# Changing a nanobody against the ribonuclease P protein

The target is the ribonuclease P protein component from Microbacteriaceae.

Target sequence: MLAKANRLVRADDYRRLVRRGHRVATPHAVVYIAHSDDLRSPRFGFIVAKTVGIAADRNLVRRRLKALSFMAMSGVPAGTEIVIRALPGSAQAGWDILRSEIWDVLSGGVTRK

Starting nanobody, numbered sequentially along the chain: EVQLVESGGGLVQPGGSLRLSCAASGFTVSRYGMAWFRQAPGKEREGVSGILGSVRFTYYADSVKGRFTISSDNAKNTVYLQMNSLRPEDTAVYYCARLRYLWSNGVDAEDAAYWGKGTLVTVSS

Backbone model:
């Protein structure tokens, strides 16, 4: 669903976003956002570590975050780079809770104070 | 060709106000991170404020919060810095820049891709 062109793949990009990006925390995720002058379509990275759960749980959360990112992509400005880190509990929270949290962040762009 | 032209600098008394303008050409300001930097004599160039107009994100250095306001007028392709309650330590050459990245924890000179020539602001009695 989320195209290859809309994915962050380089470890250095993940590290820069986690270190210097605008951080927005929700109960089940932390979102890191930055804007670059390379005005390509928005690009997303996902961190779903073993603290989230067993492999099945991590795969479920990864798929949900990718789907939510795809759904929200049209409201995200060109040049935006985003990393979403799943937190413990995210696999058990359910689709509706995770969707609400992620949608609020991504629909708000980088406007968090 | 990317150009940034600052204006609005001058001499002002402490407590006074100035508005700086940065007229941009060769690109659309609302699509990029834009910033004001300043450099006082004998000091390194420091980030003052940044804006990403397309999503209304703004950043202010702690030393200017509550006194300075960054804004943009997309129809005029211009970025502004409203400076109120000016202090002698605000005396500097002020530069407009287009950023490679606009980060949440500051605007660093390393992240600027294009610079204006600067406009002098002097705050003294």
């Amino acid at each position: 669903m989320l195209a290859k062109a809309n994915r962050l793949v380089r470890a250095d990009d993940y590290r820069r976003l986690v270190r210097r990006g605008h951080r927005v925390a929700t109960p089940h995720a932390v979102v890191y956002i930055a804007h670059s002058d390379d005005l390509r379509s928005p690009r997303f990275g996902f961190i779903v570590a073993k603290t989230v759960g067993i492999a099945a749980d991590r795969n479920l959360v990864r798929r949900r975050l990718k789907a939510l990112s795809f759904m929200a992509m049209s409201g995200v400005p060109a040049g935006t780079e985003i990393v979403i880190r799943a937190l413990p509990g995210s696999a058990q929270a359910g689709w509706d809770i995770l969707r609400s949290e992620i949608w609020d962040v991504l629909s708000g762009g980088v406007t968090r104070k | 060709e990317v150009q940034l032209v600052e204006s609005g600098g001058g001499l002002v008394q402490p407590g006074g106000s100035l508005r700086l303008s940065c007229a941009a050409s060769g690109f659309t300001v609302s699509r990029y991170g834009m910033a004001w930097f300043r450099q006082a004599p004998g000091k390194e160039r420091e980030g003052v404020s940044g804006i990403l107009g397309s999503v209304r994100f703004t950043y202010y250095a702690d030393s200017v919060k509550g006194r300075f306001t960054i804004s943009s007028d997309n129809a005029k392709n211009t970025v502004y810095l409203q400076m109120n309650s000016l202090r002698p330590e605000d005396t500097a050459v002020y530069y407009c820049a287009r950023l490679r990245y606009l980060w949440s924890n500051g605007v660093d000179a390393e992240d600027a891709a294009y610079w204006g020539k600067g406009t002098l602001v002097t705050v003294s009695s």

Nothing here is measured: every structure and every effect on binding is a model's prediction.

## R100N and G106T

Q: Would ordering R100N with G106T give me a better binder than the starting design?

A: No, it is predicted to be worse. In the binder's CDR3, R100 rests against target D37 and shares a backbone hydrogen bond with it, while G106 grazes target R20. The variant cannot be placed reliably. Losing positive charge near D37 or losing glycine's flexibility could each be responsible.

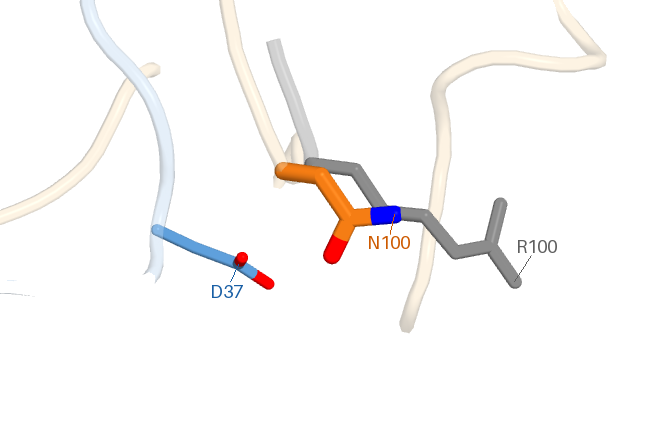
R100N is overlaid on the earlier pose beside target D37, with the old side chain gray, the new one orange and the target blue. Here and below, any dashes link polar atoms that lie close in one sampled model; the text counts only contacts that most of the models share.

## R100A and Y101W

Q: Could you advise me whether R100A with Y101W weakens or strengthens the grip on the target?

A: It weakens the predicted grip. Binder Y101, in CDR3, hydrogen-bonds to target R16 and E81 and lies against H35 and S36. Tryptophan is larger and lacks the hydroxyl, while alanine removes most of the side chain beside target D37. No dependable pose emerges to show which matters.

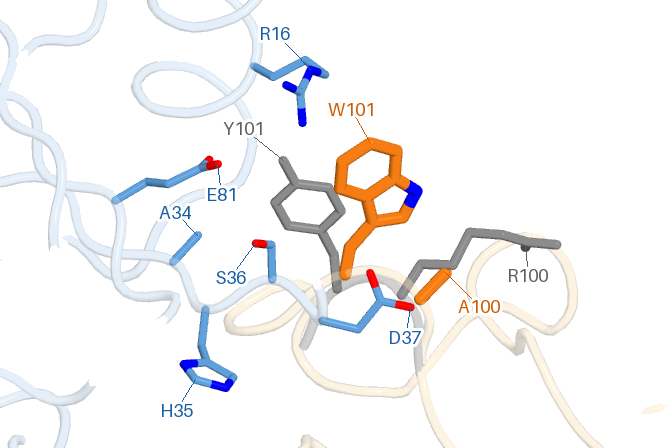
Y101W and R100A are overlaid on the earlier pose near target R16, H35, D37 and E81.

## L99V and N105F

Q: Is the variant with L99V and N105F a stronger or weaker binder than the current lead?

A: A weaker one, the model says. In CDR3, L99 only brushes target D37, but N105 hydrogen-bonds to target R20. Phenylalanine cannot make that side-chain bond, a plausible cost, although the variant's contacts are uncertain.

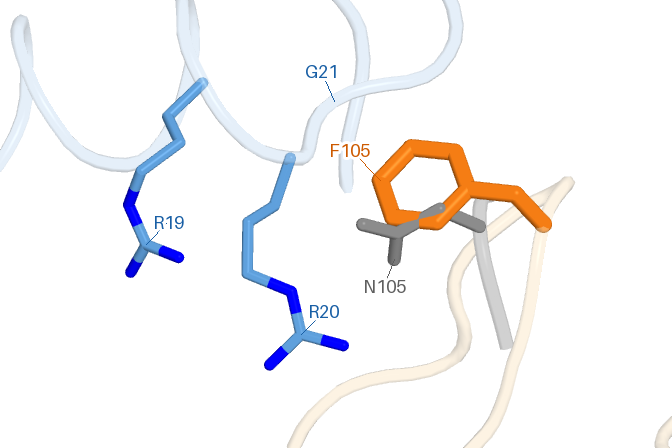
N105F is overlaid on the earlier pose near target R19, R20 and G21.

## T58M

Q: Would T58M be considered an affinity-maturing change?

A: No, it erodes predicted affinity. Binder T58, in CDR2, has no consistent contact with the target, and the methionine variant finds no clear binding position. The contacts do not explain the loss.

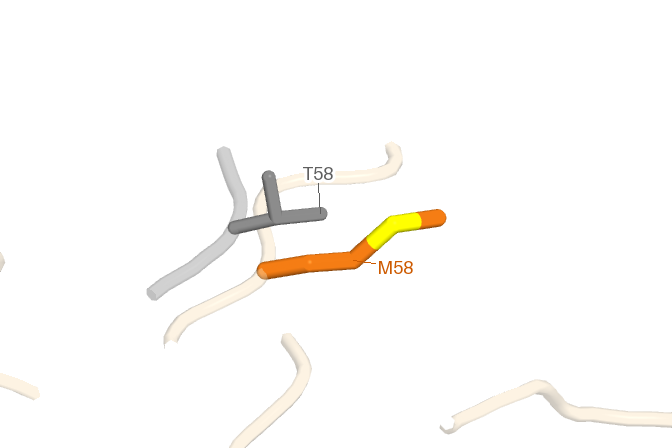
T58M is shown with no target residue close enough to draw.

## G33K and L99R

Q: Do G33K and L99R make this binder stickier?

A: No, it is modelled as less sticky. G33 in CDR1 makes no lasting contact, and L99 in CDR3 just reaches target D37. Two long, positive side chains may crowd the binder's own loops, but there is no reliable pose to confirm this. The starting design remains the current lead.

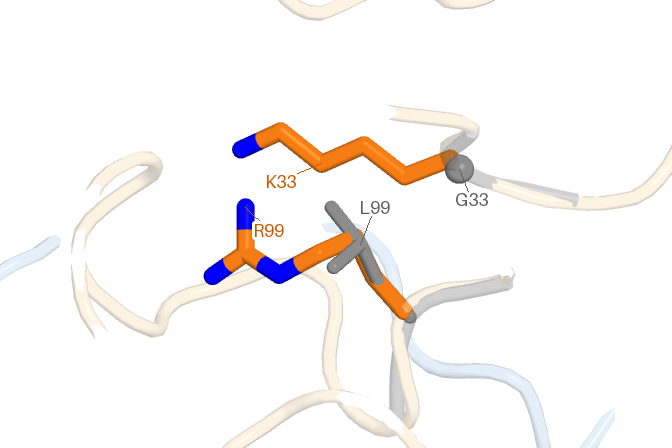
G33K and L99R are overlaid on the earlier pose, with no target residue close enough to draw.

## L99I and S104D

Q: Would ordering L99I with S104D give me a better binder than I have now?

A: No, expect a worse one. Binder S104, in CDR3, hydrogen-bonds to the backbone of target R20 and G21 and sits against H22. Aspartate cannot donate a bond as serine's hydroxyl does. That may hurt, though the pose is uncertain and L99I could contribute.

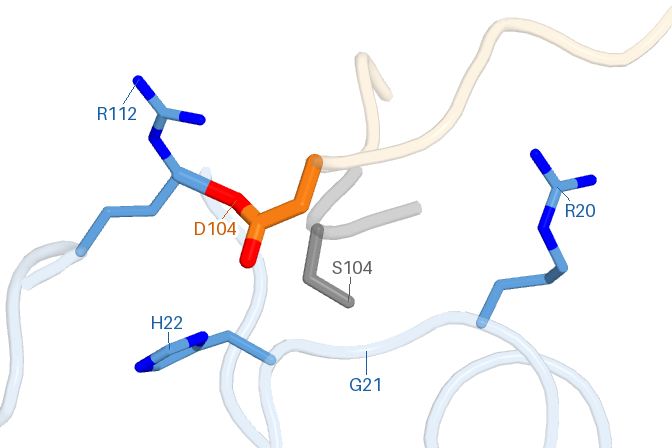
S104D is shown with target R20, G21, H22 and R112.

## L102W and W103L

Q: Which better describes the variant with L102W and W103L: stronger than the current lead, or weaker?

A: Stronger by prediction, and it becomes the current lead. In CDR3, W102 keeps the backbone hydrogen bond to target H35. L103 touches only target R20, where W103 also reached R16 and A34. Binder F57 gains contact with target I33, while S104 and N105 lose hydrogen bonds around target R20 and G21. Moving the large ring may seat the loops better, though these mixed contacts do not clearly explain the gain.

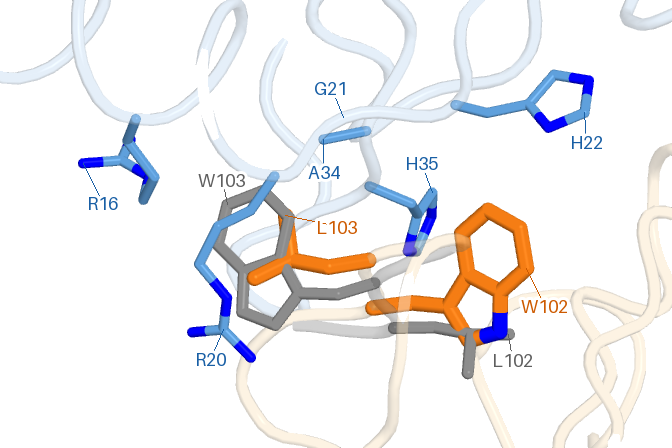
W103L and L102W are shown with target R16, R20, H22, A34 and H35.

## Y101E

Q: Does Y101E count as affinity maturation?

A: No, computed affinity falls sharply. Binder Y101 hydrogen-bonds to target R16 and E81 and covers A34, H35 and S36. The glutamate variant has no convincing pose, perhaps because it loses the ring and brings negative charge toward E81.

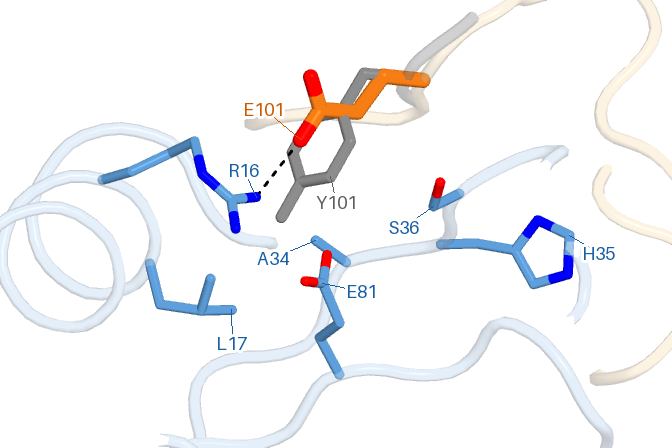
Y101E is shown with target R16, A34, H35, S36 and E81.

## N105D

Q: Does N105D make the binder stickier?

A: No, it is predicted to be far less sticky. Binder N105 lies against target R20, so an acid looks attractive, yet the variant cannot be confidently placed. One possibility is that this loop, already carrying D108 and D111, tolerates additional negative charge poorly.

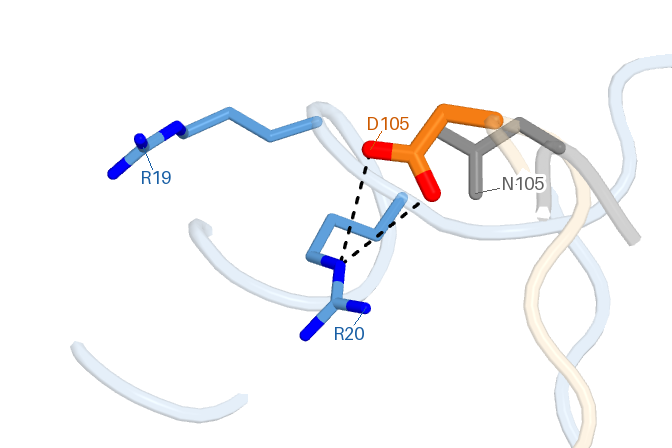
N105D is shown with target R19 and R20.

## Y101L and W102L

Q: Do Y101L and W102L weaken or strengthen the grip?

A: They greatly weaken the modelled grip. These binder aromatics lie along the target strand around H35. Leucines offer less surface and cannot reproduce tyrosine's side-chain hydrogen bonding, which may explain why no clear pose appears.

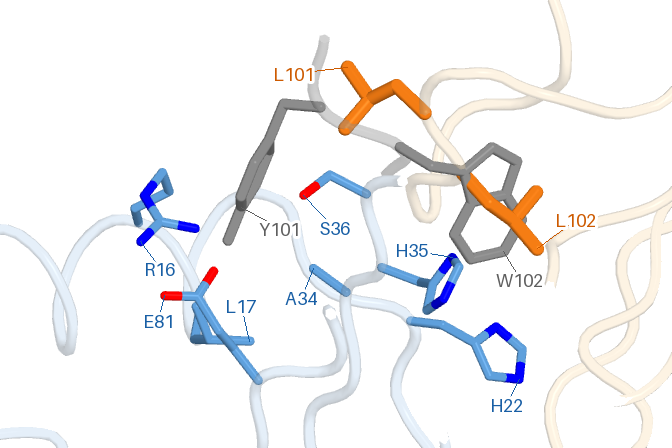
Y101L and W102L are shown with target R16, H22, H35 and E81.

## W102L

Q: Is the variant with W102L alone stronger or weaker than the current lead?

A: Much weaker in the prediction, so W102 stays. Its backbone bond to target H35 does not explain this, since the starting L102 makes it too. This variant, whose pose is unresolved, has tryptophan at neither 102 nor 103, suggesting that the loop needs a large ring at one of them.

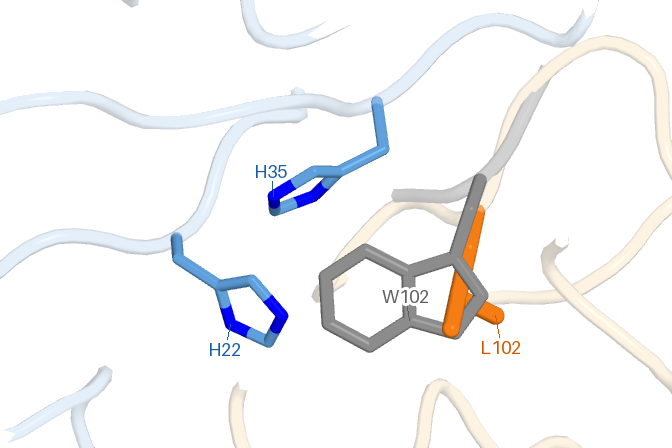
W102L is shown with target H22 and H35.

## F57M

Q: Would F57M mature affinity?

A: No, it lowers predicted affinity. Binder F57, in CDR2, spans target H22, I33, G109 and V110, whereas methionine retains only H22. A new hydrogen bond from binder N105 to the target R20 backbone does not compensate. A broad ring seems to cover this patch better than a flexible chain.

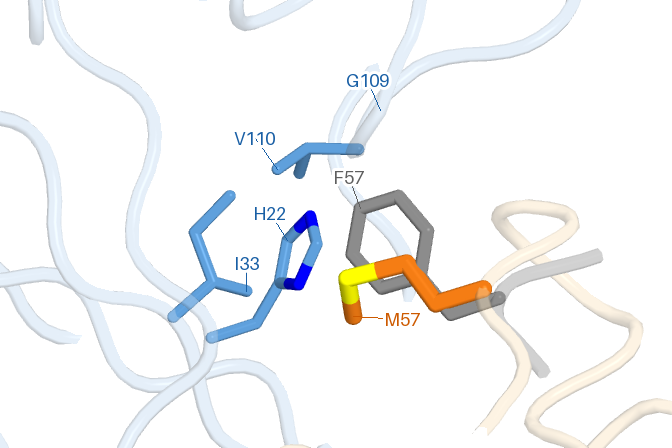
F57M is shown with target H22, I33, G109 and V110.

## V55L

Q: Does V55L make the binder stickier?

A: Yes, it is modelled as stickier, and the change is carried forward. In CDR2, V55 touches target P77, G109 and V110. Leucine keeps P77 and trades the others for T80, so its longer nonpolar side chain probably fits this surface better.

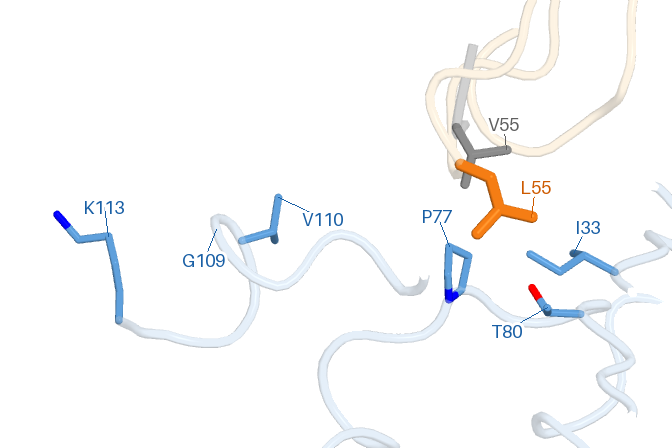
V55L is shown with target I33, P77, T80, G109 and V110.

## N105D and D108R

Q: Would ordering N105D with D108R give me a better binder?

A: Yes, by prediction, and both join the current lead. Binder N105 has no stable contact at this stage, whereas D105 forms a salt bridge with target R20. D108 only grazes R20, and R108 puts a like charge near it, normally a drawback. Given the earlier loss with N105D alone, relocating an acid may suit this loop better than adding one, although V55L is now present too.

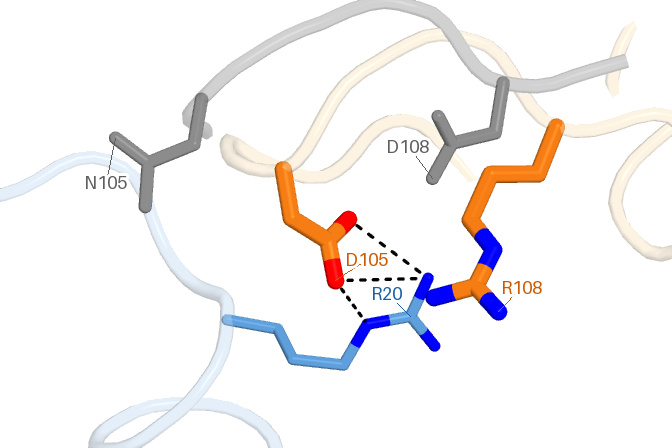
D108R and N105D are shown with target R20.

## S54N and S104V

Q: Could you tell me whether S54N with S104V weakens or strengthens the grip?

A: It weakens the computed grip, so both serines stay. In CDR2, N54 touches target P77 just as serine does. V104 keeps its main-chain bond with target R20 but loses serine's additional bonds to the R20 and G21 backbone. The missing hydroxyl is the likelier cause, though it is not isolated.

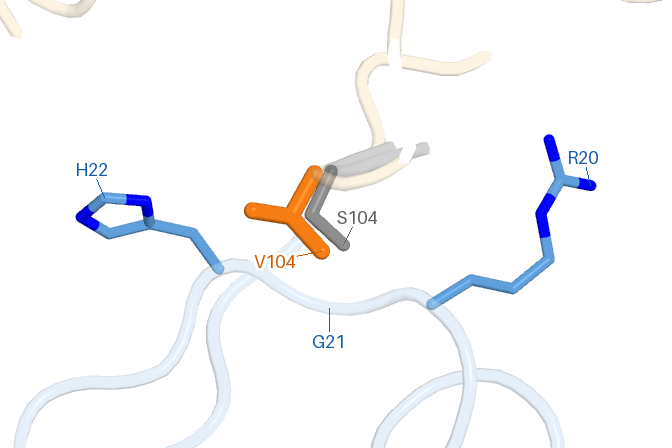
S104V is shown with target R20, G21 and H22.

## L52G and S54G

Q: Is the variant with L52G and S54G a stronger binder or a weaker one?

A: A stronger one in the model, and it becomes the current lead. In CDR2, position 52 gives up target H35, while 54 leaves P77 and hydrogen-bonds through its backbone to T111. Binder L55 moves from target P77 to I33, and binder R56 gains target G108 and G109. The glycines may let the loop settle into a closer fit.

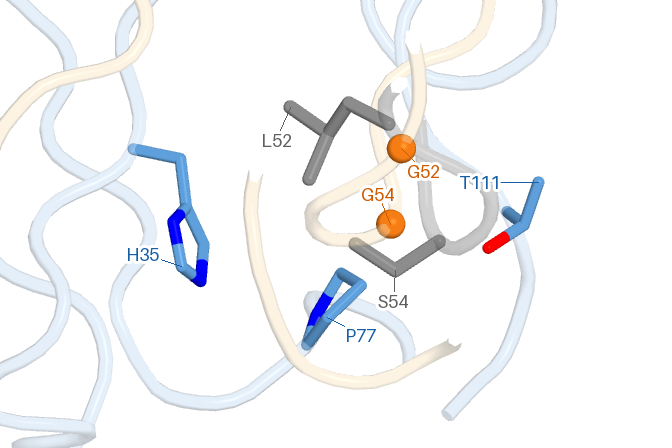
S54G and L52G are shown with target H35, P77 and T111.

## G33A and G106S

Q: Would G33A with G106S be considered affinity-maturing?

A: No, predicted affinity drops steeply. Before and after, binder positions 33 and 106 only skim target H35 and R20, respectively. Binder W102 loses its packing against H35, but Y101 gains contact with target A34 and H35 and a hydrogen bond to R16. These contacts hardly explain so large a loss; one or both glycines may support the loop shapes.

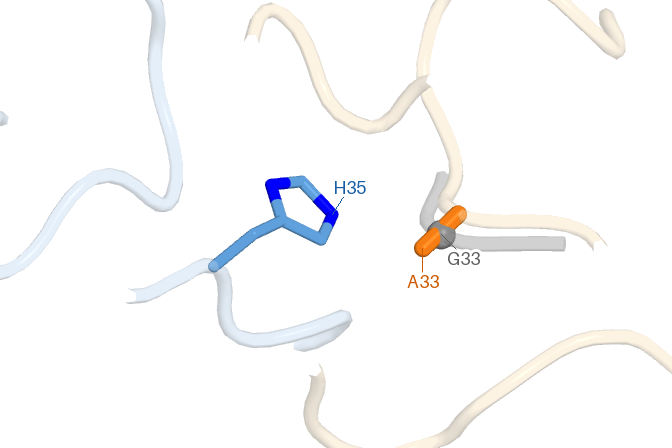
G33A is shown with target H35.

## What this target wants

The best design carries L52G, S54G, V55L, L102W, W103L, N105D and D108R. It is predicted to bind far better than the start, with a confidently modelled interface.

Final sequence: EVQLVESGGGLVQPGGSLRLSCAASGFTVSRYGMAWFRQAPGKEREGVSGIGGGLRFTYYADSVKGRFTISSDNAKNTVYLQMNSLRPEDTAVYYCARLRYWLSDGVRAEDAAYWGKGTLVTVSS

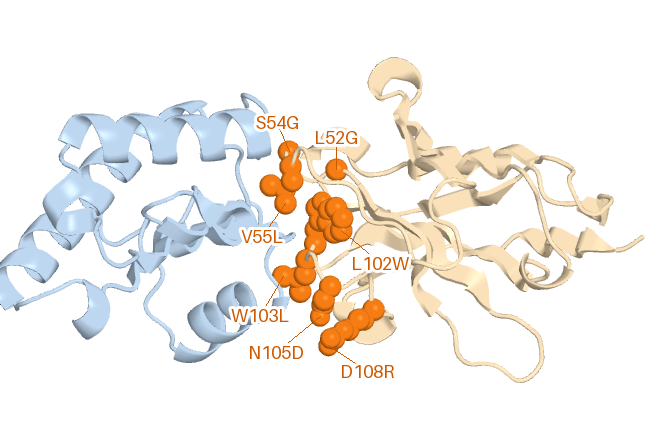
The final complex shows the target in pale blue and the binder in pale orange, with side chains that differ from the start as orange spheres.

The predictions favor a CDR3 that pairs backbone with backbone: binder R100 with target D37, W102 with H35, and S104 with R20. They favor tyrosine at 101 against target R16 and S36, tryptophan at 102 against H22 and H35 with leucine beside it at 103, and a small hydroxyl at 104. Complementary charges flank this stretch, with binder D105 and D111 bridging to target R20, and binder R98 to target D37.

In CDR2, the favored combination is glycines at 52 and 54, leucine at 55 and an aromatic ring at 57. L55 and F57 cover target I33, while G54 and R56 hydrogen-bond to the target segment from S107 to T111. In CDR1, R31 and Y32 rest on target L39.

The predictions argue against removing the rings at binder positions 57, 101 and 102, putting methionine at 58, or adding D105 while D108 remains. They also favor keeping G33, S104 and G106, although those are only ever changed alongside another position.